Substitutions in a minibinder designed against an ABM domain-containing protein

The target is an ABM domain-containing protein from Myxococcota, possibly a single domain of the full protein.

Target sequence: MANMVIAVYRPREGHEARLLEVVREHVPALRRLGLATARPPVVLRAKDGSLLEIFEWVSAEAVEKAHHHPEVQKLWARFEEVCEWTPLGALEEAKVPFSHFDLVEF

Starting binder sequence: SAQYSVYDLYFMLRNVAFKVKDPGLKREVERLMEEVIPFAGDDSREAAEIISELYREAVAIYEGGANARAVRRFLRRAFRLLRRLRRSQ

Here is the predicted structure of the unmutated complex.
Amino acid sequence: MANMVIAVYRPREGHEARLLEVVREHVPALRRLGLATARPPVVLRAKDGSLLEIFEWVSAEAVEKAHHHPEVQKLWARFEEVCEWTPLGALEEAKVPFSHFDLVEF
Amino acid sequence: SAQYSVYDLYFMLRNVAFKVKDPGLKREVERLMEEVIPFAGDDSREAAEIISELYREAVAIYEGGANARAVRRFLRRAFRLLRRLRRSQ
Repeated sequence: MANMVIAVYRPREGHEARLLEVVREHVPALRRLGLATARPPVVLRAKDGSLLEIFEWVSAEAVEKAHHHPEVQKLWARFEEVCEWTPLGALEEAKVPFSHFDLVEF
Repeated sequence: SAQYSVYDLYFMLRNVAFKVKDPGLKREVERLMEEVIPFAGDDSREAAEIISELYREAVAIYEGGANARAVRRFLRRAFRLLRRLRRSQ
């Protein structure tokens, strides 16, 4: 069963542009591997510079396969160099009822 | 109570692995990352409690700077808990 996720990437200082490059490639790469659906991701920028990527996995099995897939591992290693994965709740936007984000378009 | 997924733990462990300076400890954190994935389909209360506990510990280690002593202690406990969980499957 397909499921939507929100990934939050807090850029390491000075790596904001590099993070954008990796995020731009992320869902397209997963889609080419049959792991993400055709639903376009939504990418948002928070006030602290974090990016939120909202996207859809094709199934729970696809998520598991991603964790063993060498091309996906290479991609996530690029994320590791430029960001940390942070919980959604760490954002100031998570503390208010009418949060505003900038839309990121590629 | 908050319930964290195996994948939440996986990516928090990637954060920890990045901070760890000792190559041997880094490899052990990466091994733990791989070993938690099979429990993604385990809906038991025990698995959920163990995964969530490990997640909170990993957060604390990451925020505390991932010093070697803390990481070693965490890894010993984590692998012990995972061995116990495997036996209950």

All structures and changes in binding described here are computational predictions, and none has been confirmed by experiment.

1. For the G41R and A78G variant, the predicted affinity improves over that of the starting binder. Neither original residue contacts the target consistently. R41, in binder helix 2, now lies against target E64 and forms a salt bridge with it, and binder Y7 also reaches E64. G78, in helix 4, still has no stable contact. The new charge pair is a plausible source of the gain, but the substitutions are not assessed separately. Both are kept, and this design becomes the baseline for the next comparison.

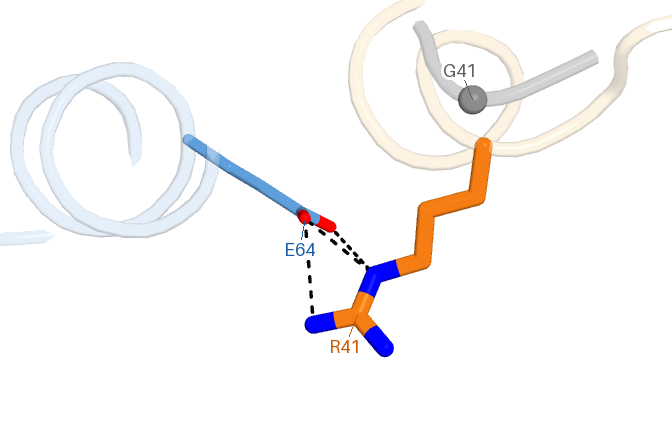
G41R beside target E64, with the old side chain in gray, the new one in orange and target residues in blue. Dashes in these pictures mark polar contacts in a single prediction; some don't hold up in repeat predictions, and the text doesn't count them.

2. With F18G, the binder is predicted to bind the target far less readily. F18, in binder helix 1, rests against target R12 and E80. Glycine removes the ring and also tends to destabilize helices, and either effect could contribute. The variant cannot be placed reliably on the target, so its contacts are unknown. F18 is retained.

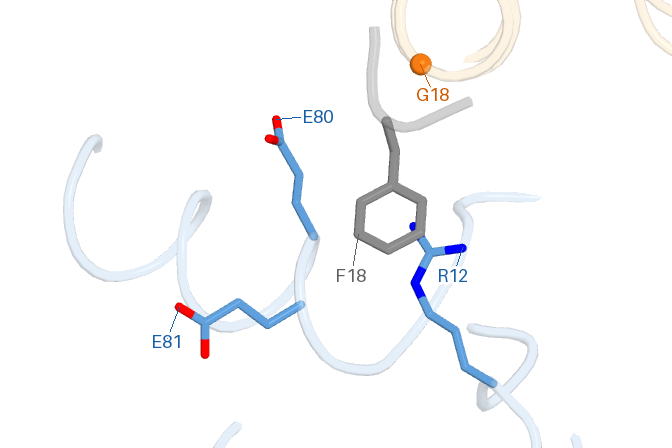
Binder position 18 in F18G, shown with target R12, E80 and E81.

3. R14K together with Y62F is expected to make binding weaker. In binder helix 1, K14 keeps the arginine's salt bridge to target E80 and its contact with W85, but loses the hydrogen bond to Q73 and the packing against W76. In helix 3, F62 still touches target E84 but lacks the hydroxyl that bonded to it. Binder Y10 also loses its hydrogen bond to target Q73. Both substitutions reduce hydrogen-bonding capacity, and the decline cannot be assigned to either alone. Neither is kept.

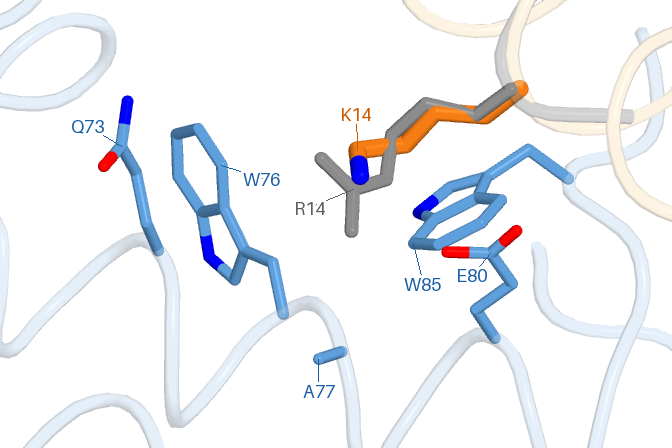
R14K among target Q73, W76, A77, E80 and W85.

4. The prediction for E30H is a gain in affinity. E30, in binder helix 2, places a negative charge close to target E80, whereas H30 forms a hydrogen bond with that residue. Binder R14 adds packing against target E80, and binder F18 extends to target E81. Replacing a repulsive neighbor with a hydrogen-bond partner probably accounts for the improvement. E30H joins the baseline.

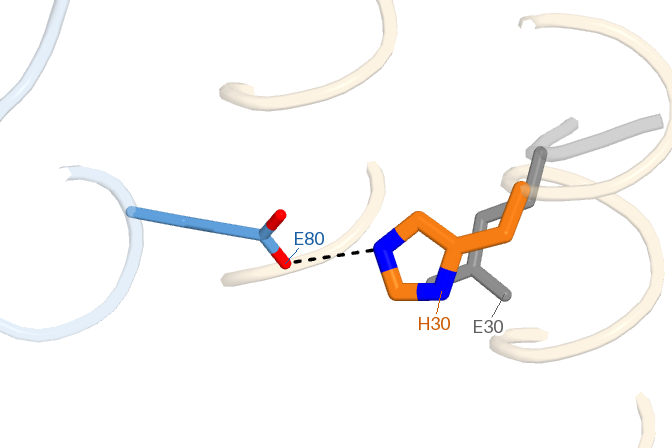
E30H next to target E80.

5. For the F11M variant, the computed affinity declines. F11, in binder helix 1, spans the rings of target H67, W76 and W85. Methionine still meets the tryptophans but no longer touches H67, and binder R14 loses its packing against target E80. A flexible chain appears to fill this aromatic site less well than a flat ring, despite being hydrophobic. The baseline keeps F11.

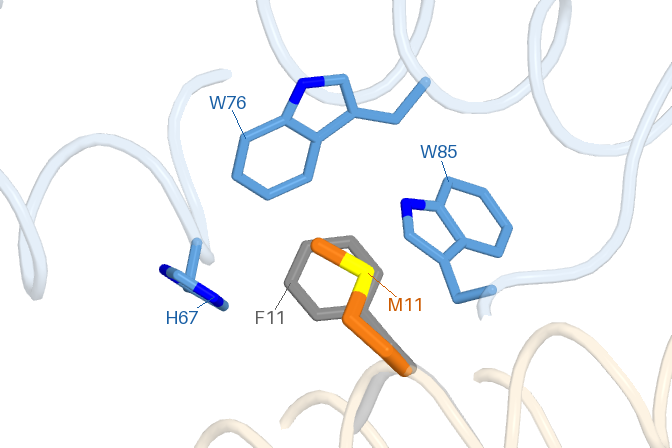
F11M with target H67, W76 and W85.

6. Carrying R14Y, the binder is predicted to bind less readily. Tyrosine preserves the arginine's packing against target W76, E80 and W85, but it is neutral and cannot form the salt bridge to E80. Because the other contacts persist, the comparison suggests that the positive charge at binder position 14 contributes something that packing does not replace. The substitution is dropped.

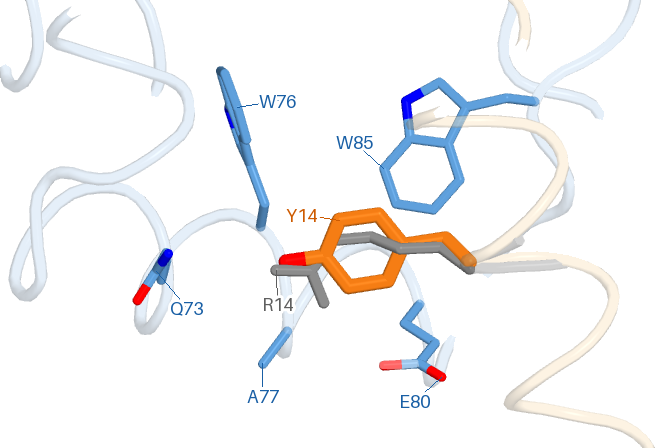
R14Y in the vicinity of target Q73, W76, A77, E80 and W85.

7. F11D is expected to make binding much weaker. Aspartate retains the contact with target W85 but loses those with H67 and W76. The disturbance extends along binder helix 1, where R14 separates from target W76 and F18 from target E81. A short, charged side chain probably leaves the aromatic site underfilled, and shielding its carboxylate from water would carry a further cost. The baseline is unchanged.

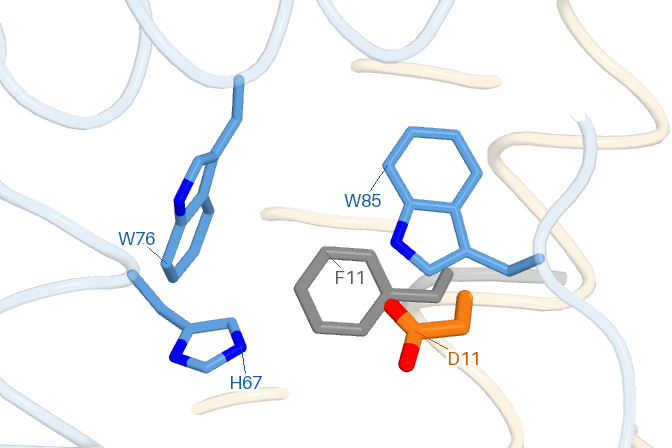
F11D alongside target H67, W76 and W85.

8. The prediction for F11L combined with R14Y is a large loss of affinity. In the baseline, binder F11 and R14 share target W76 and W85, while F11 also reaches H67 and R14 pairs with E80. No dependable bound structure emerges for the variant. The loss exceeds that of R14Y alone, which suggests that removing the ring at position 11 compounds the missing charge, although F11L is not examined by itself. Both substitutions are discarded.

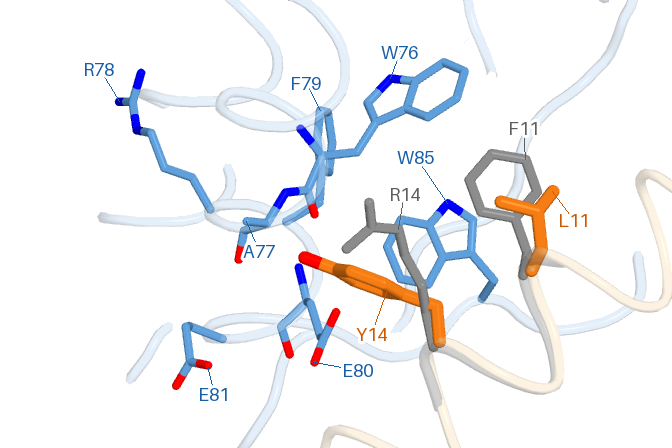
R14Y and F11L, superimposed on the baseline's bound position, with target residues including W76, E80 and W85.

9. For the R41Y variant, the predicted affinity holds about steady. Like arginine, tyrosine lies against target E64, but it forms a hydrogen bond in place of the salt bridge. A positive charge therefore seems dispensable at binder position 41, provided the side chain can reach the glutamate and donate a hydrogen bond. With no clear advantage to the exchange, R41 stays.

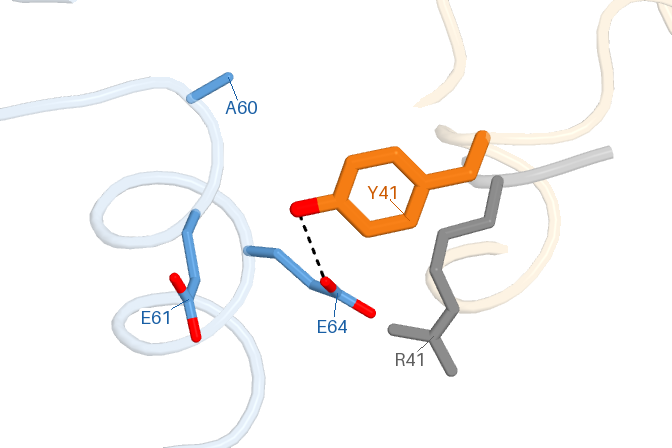
R41Y near target A60, E61 and E64.

10. With Y7M, the binder is modeled as binding less readily. Y7, near the start of binder helix 1, covers target V63, E64 and H67. Methionine keeps V63 and H67 but does not touch E64. Farther away, target E80 loses both its packing with binder R14 and its hydrogen bond with binder H30. The broad tyrosine ring may help seat the binder as well as supplying local contact. Y7 is retained.

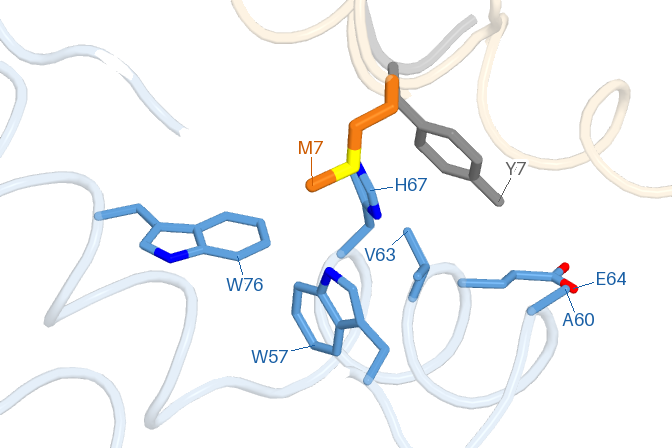
Y7M with nearby target residues, including V63, E64 and H67.

11. N15D is expected to weaken binding greatly. N15, in binder helix 1, sits against target E84 and forms a hydrogen bond with the backbone of target W85, in a strand. Aspartate is almost the same size, but it lacks the amide's hydrogen-bond donor and would bring a negative charge next to E84. Either difference could explain the result, though the modeled complex is too uncertain to distinguish them. The substitution is not adopted.

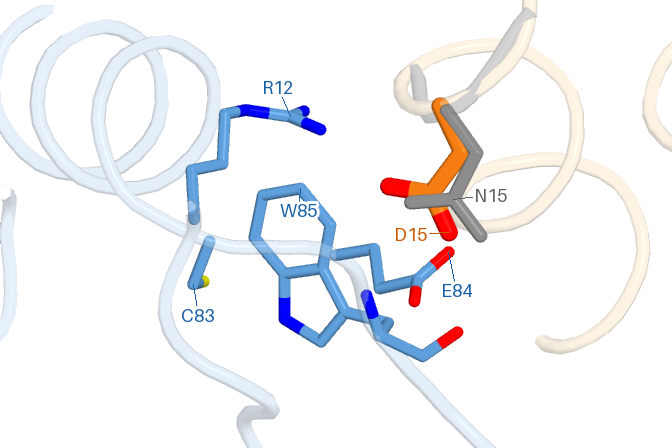
N15D, overlaid on the baseline's bound position, with target R12, C83, E84 and W85.

12. The prediction for F11H is no real difference in affinity. Histidine maintains the packing against target W76 and W85, and forms hydrogen bonds with H67 and W85. It thus engages the same target residues as phenylalanine, which neither methionine nor aspartate does. Binder position 11 appears to favor a flat ring that spans the site, and to tolerate polarity when hydrogen-bond partners are available. F11 remains in the baseline.

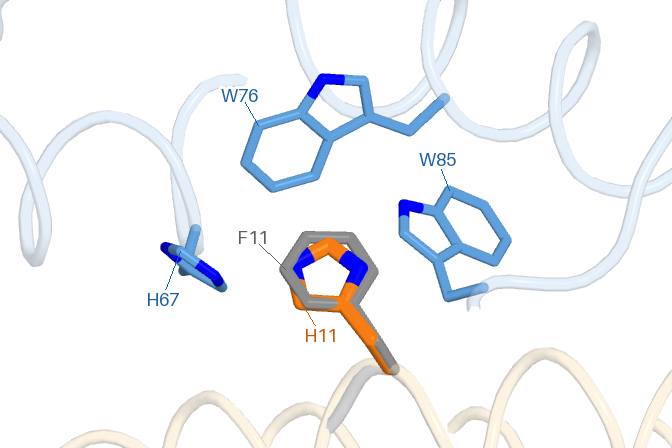
F11H amid target H67, W76 and W85.

13. For the F18D variant, the computed affinity falls sharply. The baseline phenylalanine lies against target R12, E80 and E81. Aspartate might in principle pair with R12, but it removes the ring and introduces a negative charge near the glutamates. As with glycine, the binder's position on the target is unresolved. The shared outcome points to loss of the ring, with repulsion a possible additional cost. F18 is kept.

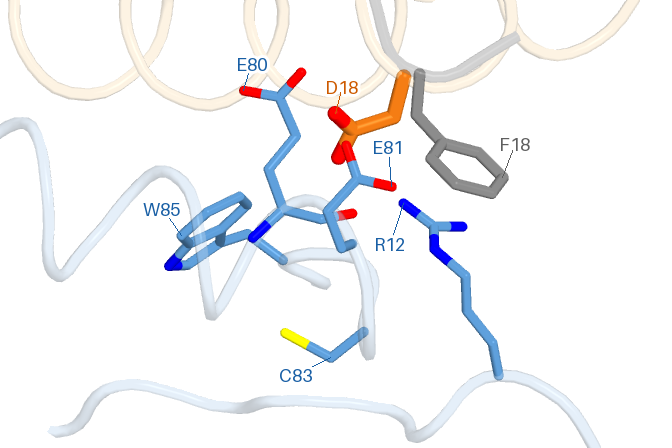
F18D, superimposed on the baseline's bound position, with target R12, E80, E81, C83 and W85.

14. Carrying Y62K, the binder is predicted to bind more readily. The lysine in binder helix 3 preserves the packing against target E84 and replaces the tyrosine's hydrogen bond with a salt bridge. It also comes close to the like charge of target R10, but the attraction to E84 apparently outweighs that repulsion. Y62K is carried into the baseline.

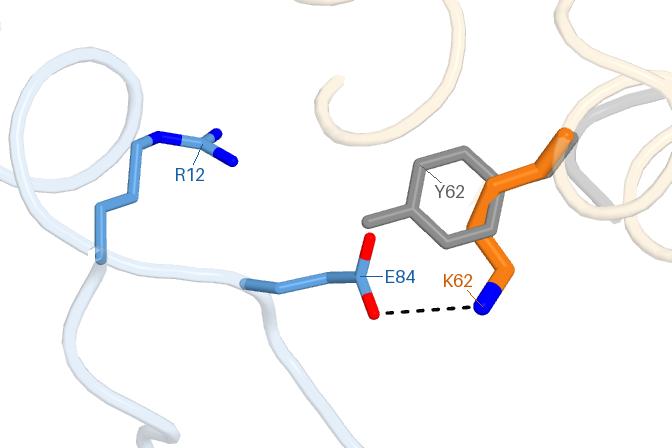
Y62K beside target R12 and E84.

15. F18L is expected to make binding far weaker. Leucine touches target E80 but loses R12 and E81. Binder H30 loses its hydrogen bond to target E80, and binder K62 no longer packs against target E84. New hydrogen bonds from binder Y10 and R14 to target Q73 do not compensate. Since leucine is hydrophobic and favors helices, this result and those for glycine and aspartate suggest that the size and flat shape of phenylalanine matter here. The baseline stands.

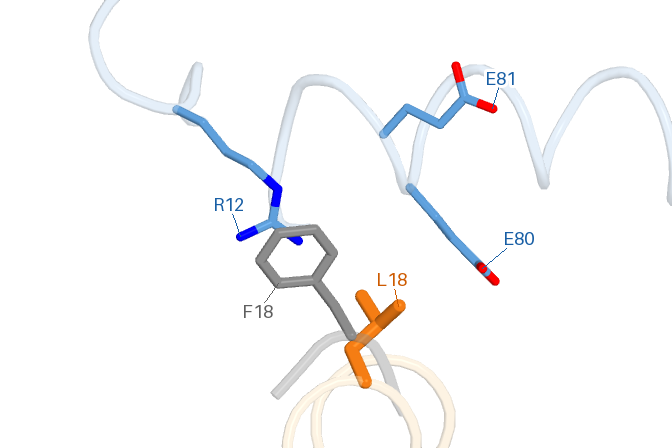
F18L with target R12, E80 and E81.

16. The prediction for Y10V is an increase in affinity. Y10, in binder helix 1, lies against target H67 and W76, whereas the smaller valine touches only H67. Binder R14 gains a hydrogen bond to target Q73, while binder Y7 loses its packing against target E64 and binder K62 its packing against target E84. Removing the bulky ring may give R14 better access to Q73, but the contacts alone do not clearly explain the gain. Y10V enters the baseline.

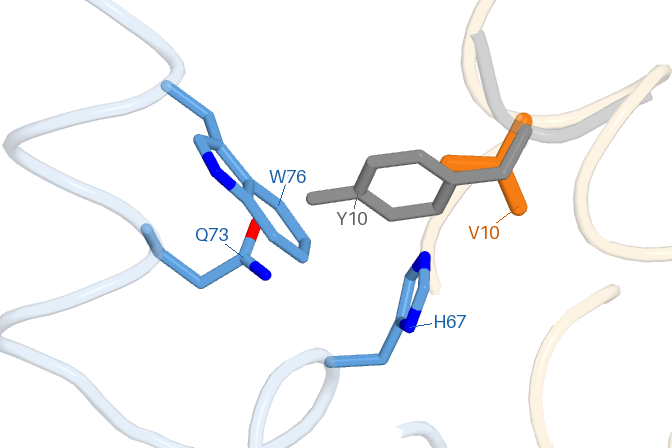
Y10V near target H67, Q73 and W76.

17. For the K19R and E53S variant, the predicted affinity is essentially unchanged. K19, in binder helix 1, only grazes target E84, whereas R19 forms a salt bridge with it. Binder K62 also regains its packing against E84. Position 53, in binder helix 3, has no persistent target contact as either glutamate or serine. Another salt bridge may add little because K62 already pairs with E84, although an offsetting effect of E53S cannot be excluded. Neither substitution is carried forward.

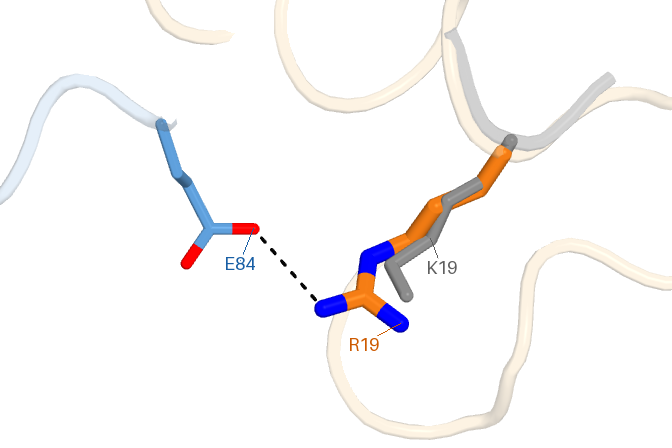
K19R next to target E84.

18. With R14M, the binder is predicted to bind far less readily. Methionine keeps the packing against target W76, E80 and W85, but forms neither the salt bridge to E80 nor the hydrogen bond to Q73. Binder E34 now bonds to target Q73, while binder H30 loses its packing against target E80. As with tyrosine, preserved packing does not preserve the computed affinity, which supports a role for arginine's charged, hydrogen-bonding tip. R14 is retained.

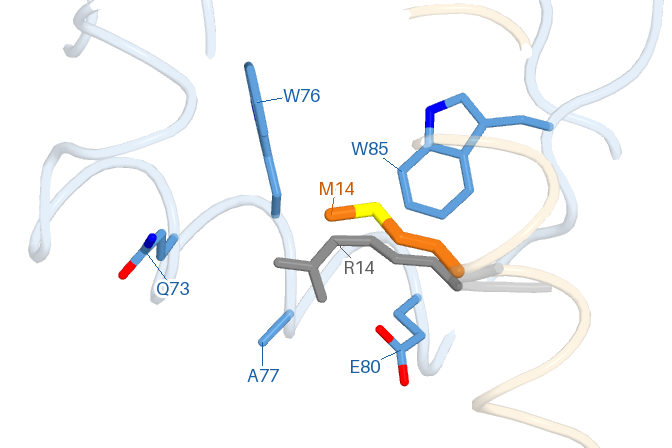
R14M among target Q73, W76, A77, E80 and W85.

19. V29I is expected to make binding weaker. Neither residue at this position in binder helix 2 contacts the target consistently. Nevertheless, the adjacent H30 loses its hydrogen bond and packing with target E80, and binder R41 loses its packing against target E64. The extra methyl group may shift helix 2, which carries both residues, but that indirect explanation is tentative. V29 stays.

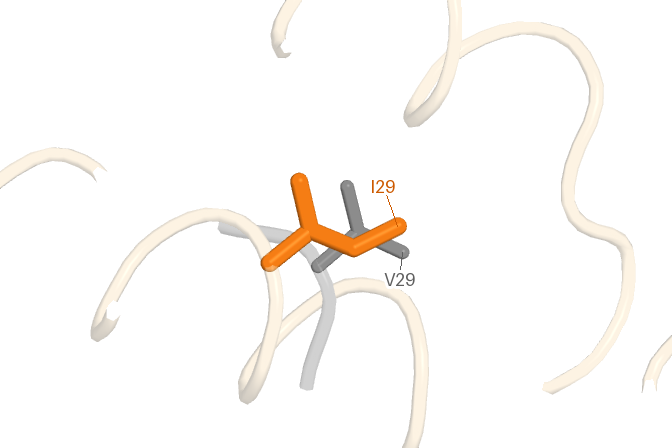
V29I in the binder, with no target residue close enough to be drawn.

Design 16 is the best overall. It carries Y10V, E30H, G41R, Y62K and A78G, its interface is modeled with confidence, and its predicted binding is far stronger than that of the starting binder.

Final binder sequence: SAQYSVYDLVFMLRNVAFKVKDPGLKREVHRLMEEVIPFARDDSREAAEIISELYREAVAIKEGGANARAVRRFLRRGFRLLRRLRRSQ

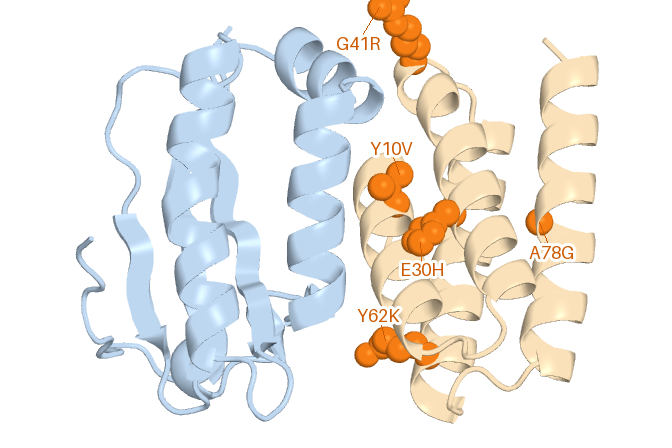
The whole final complex, with the target in pale blue, the binder in pale orange and the side chains that differ from the start as orange spheres.

The predictions favor a binder whose first helix carries most of the interface. Binder position 11 calls for a flat ring, phenylalanine or histidine, across target H67, W76 and W85. Position 14 favors arginine, which packs against the target's tryptophans while bonding to E80 and Q73. Position 15 favors asparagine, a neutral hydrogen-bond partner for the backbone of target W85, and position 18 favors phenylalanine against target R12, E80 and E81. Tyrosine is preferred to methionine at position 7, beside target V63 and H67, whereas the smaller valine is preferred to tyrosine at position 10.

Around this helix, the target's glutamates are predicted to suit positive or hydrogen-bonding partners: binder H30 for target E80, binder R41 or Y41 for target E64, and binder K62 for target E84. A further cation directed at E84 shows no evident benefit. The predictions argue against acidic side chains at binder positions 11, 15, 18 and 30, against replacing the rings at 7, 11 and 18 with nonaromatic side chains, against removing the charge at 14, and against enlarging V29, even though it lies outside the interface.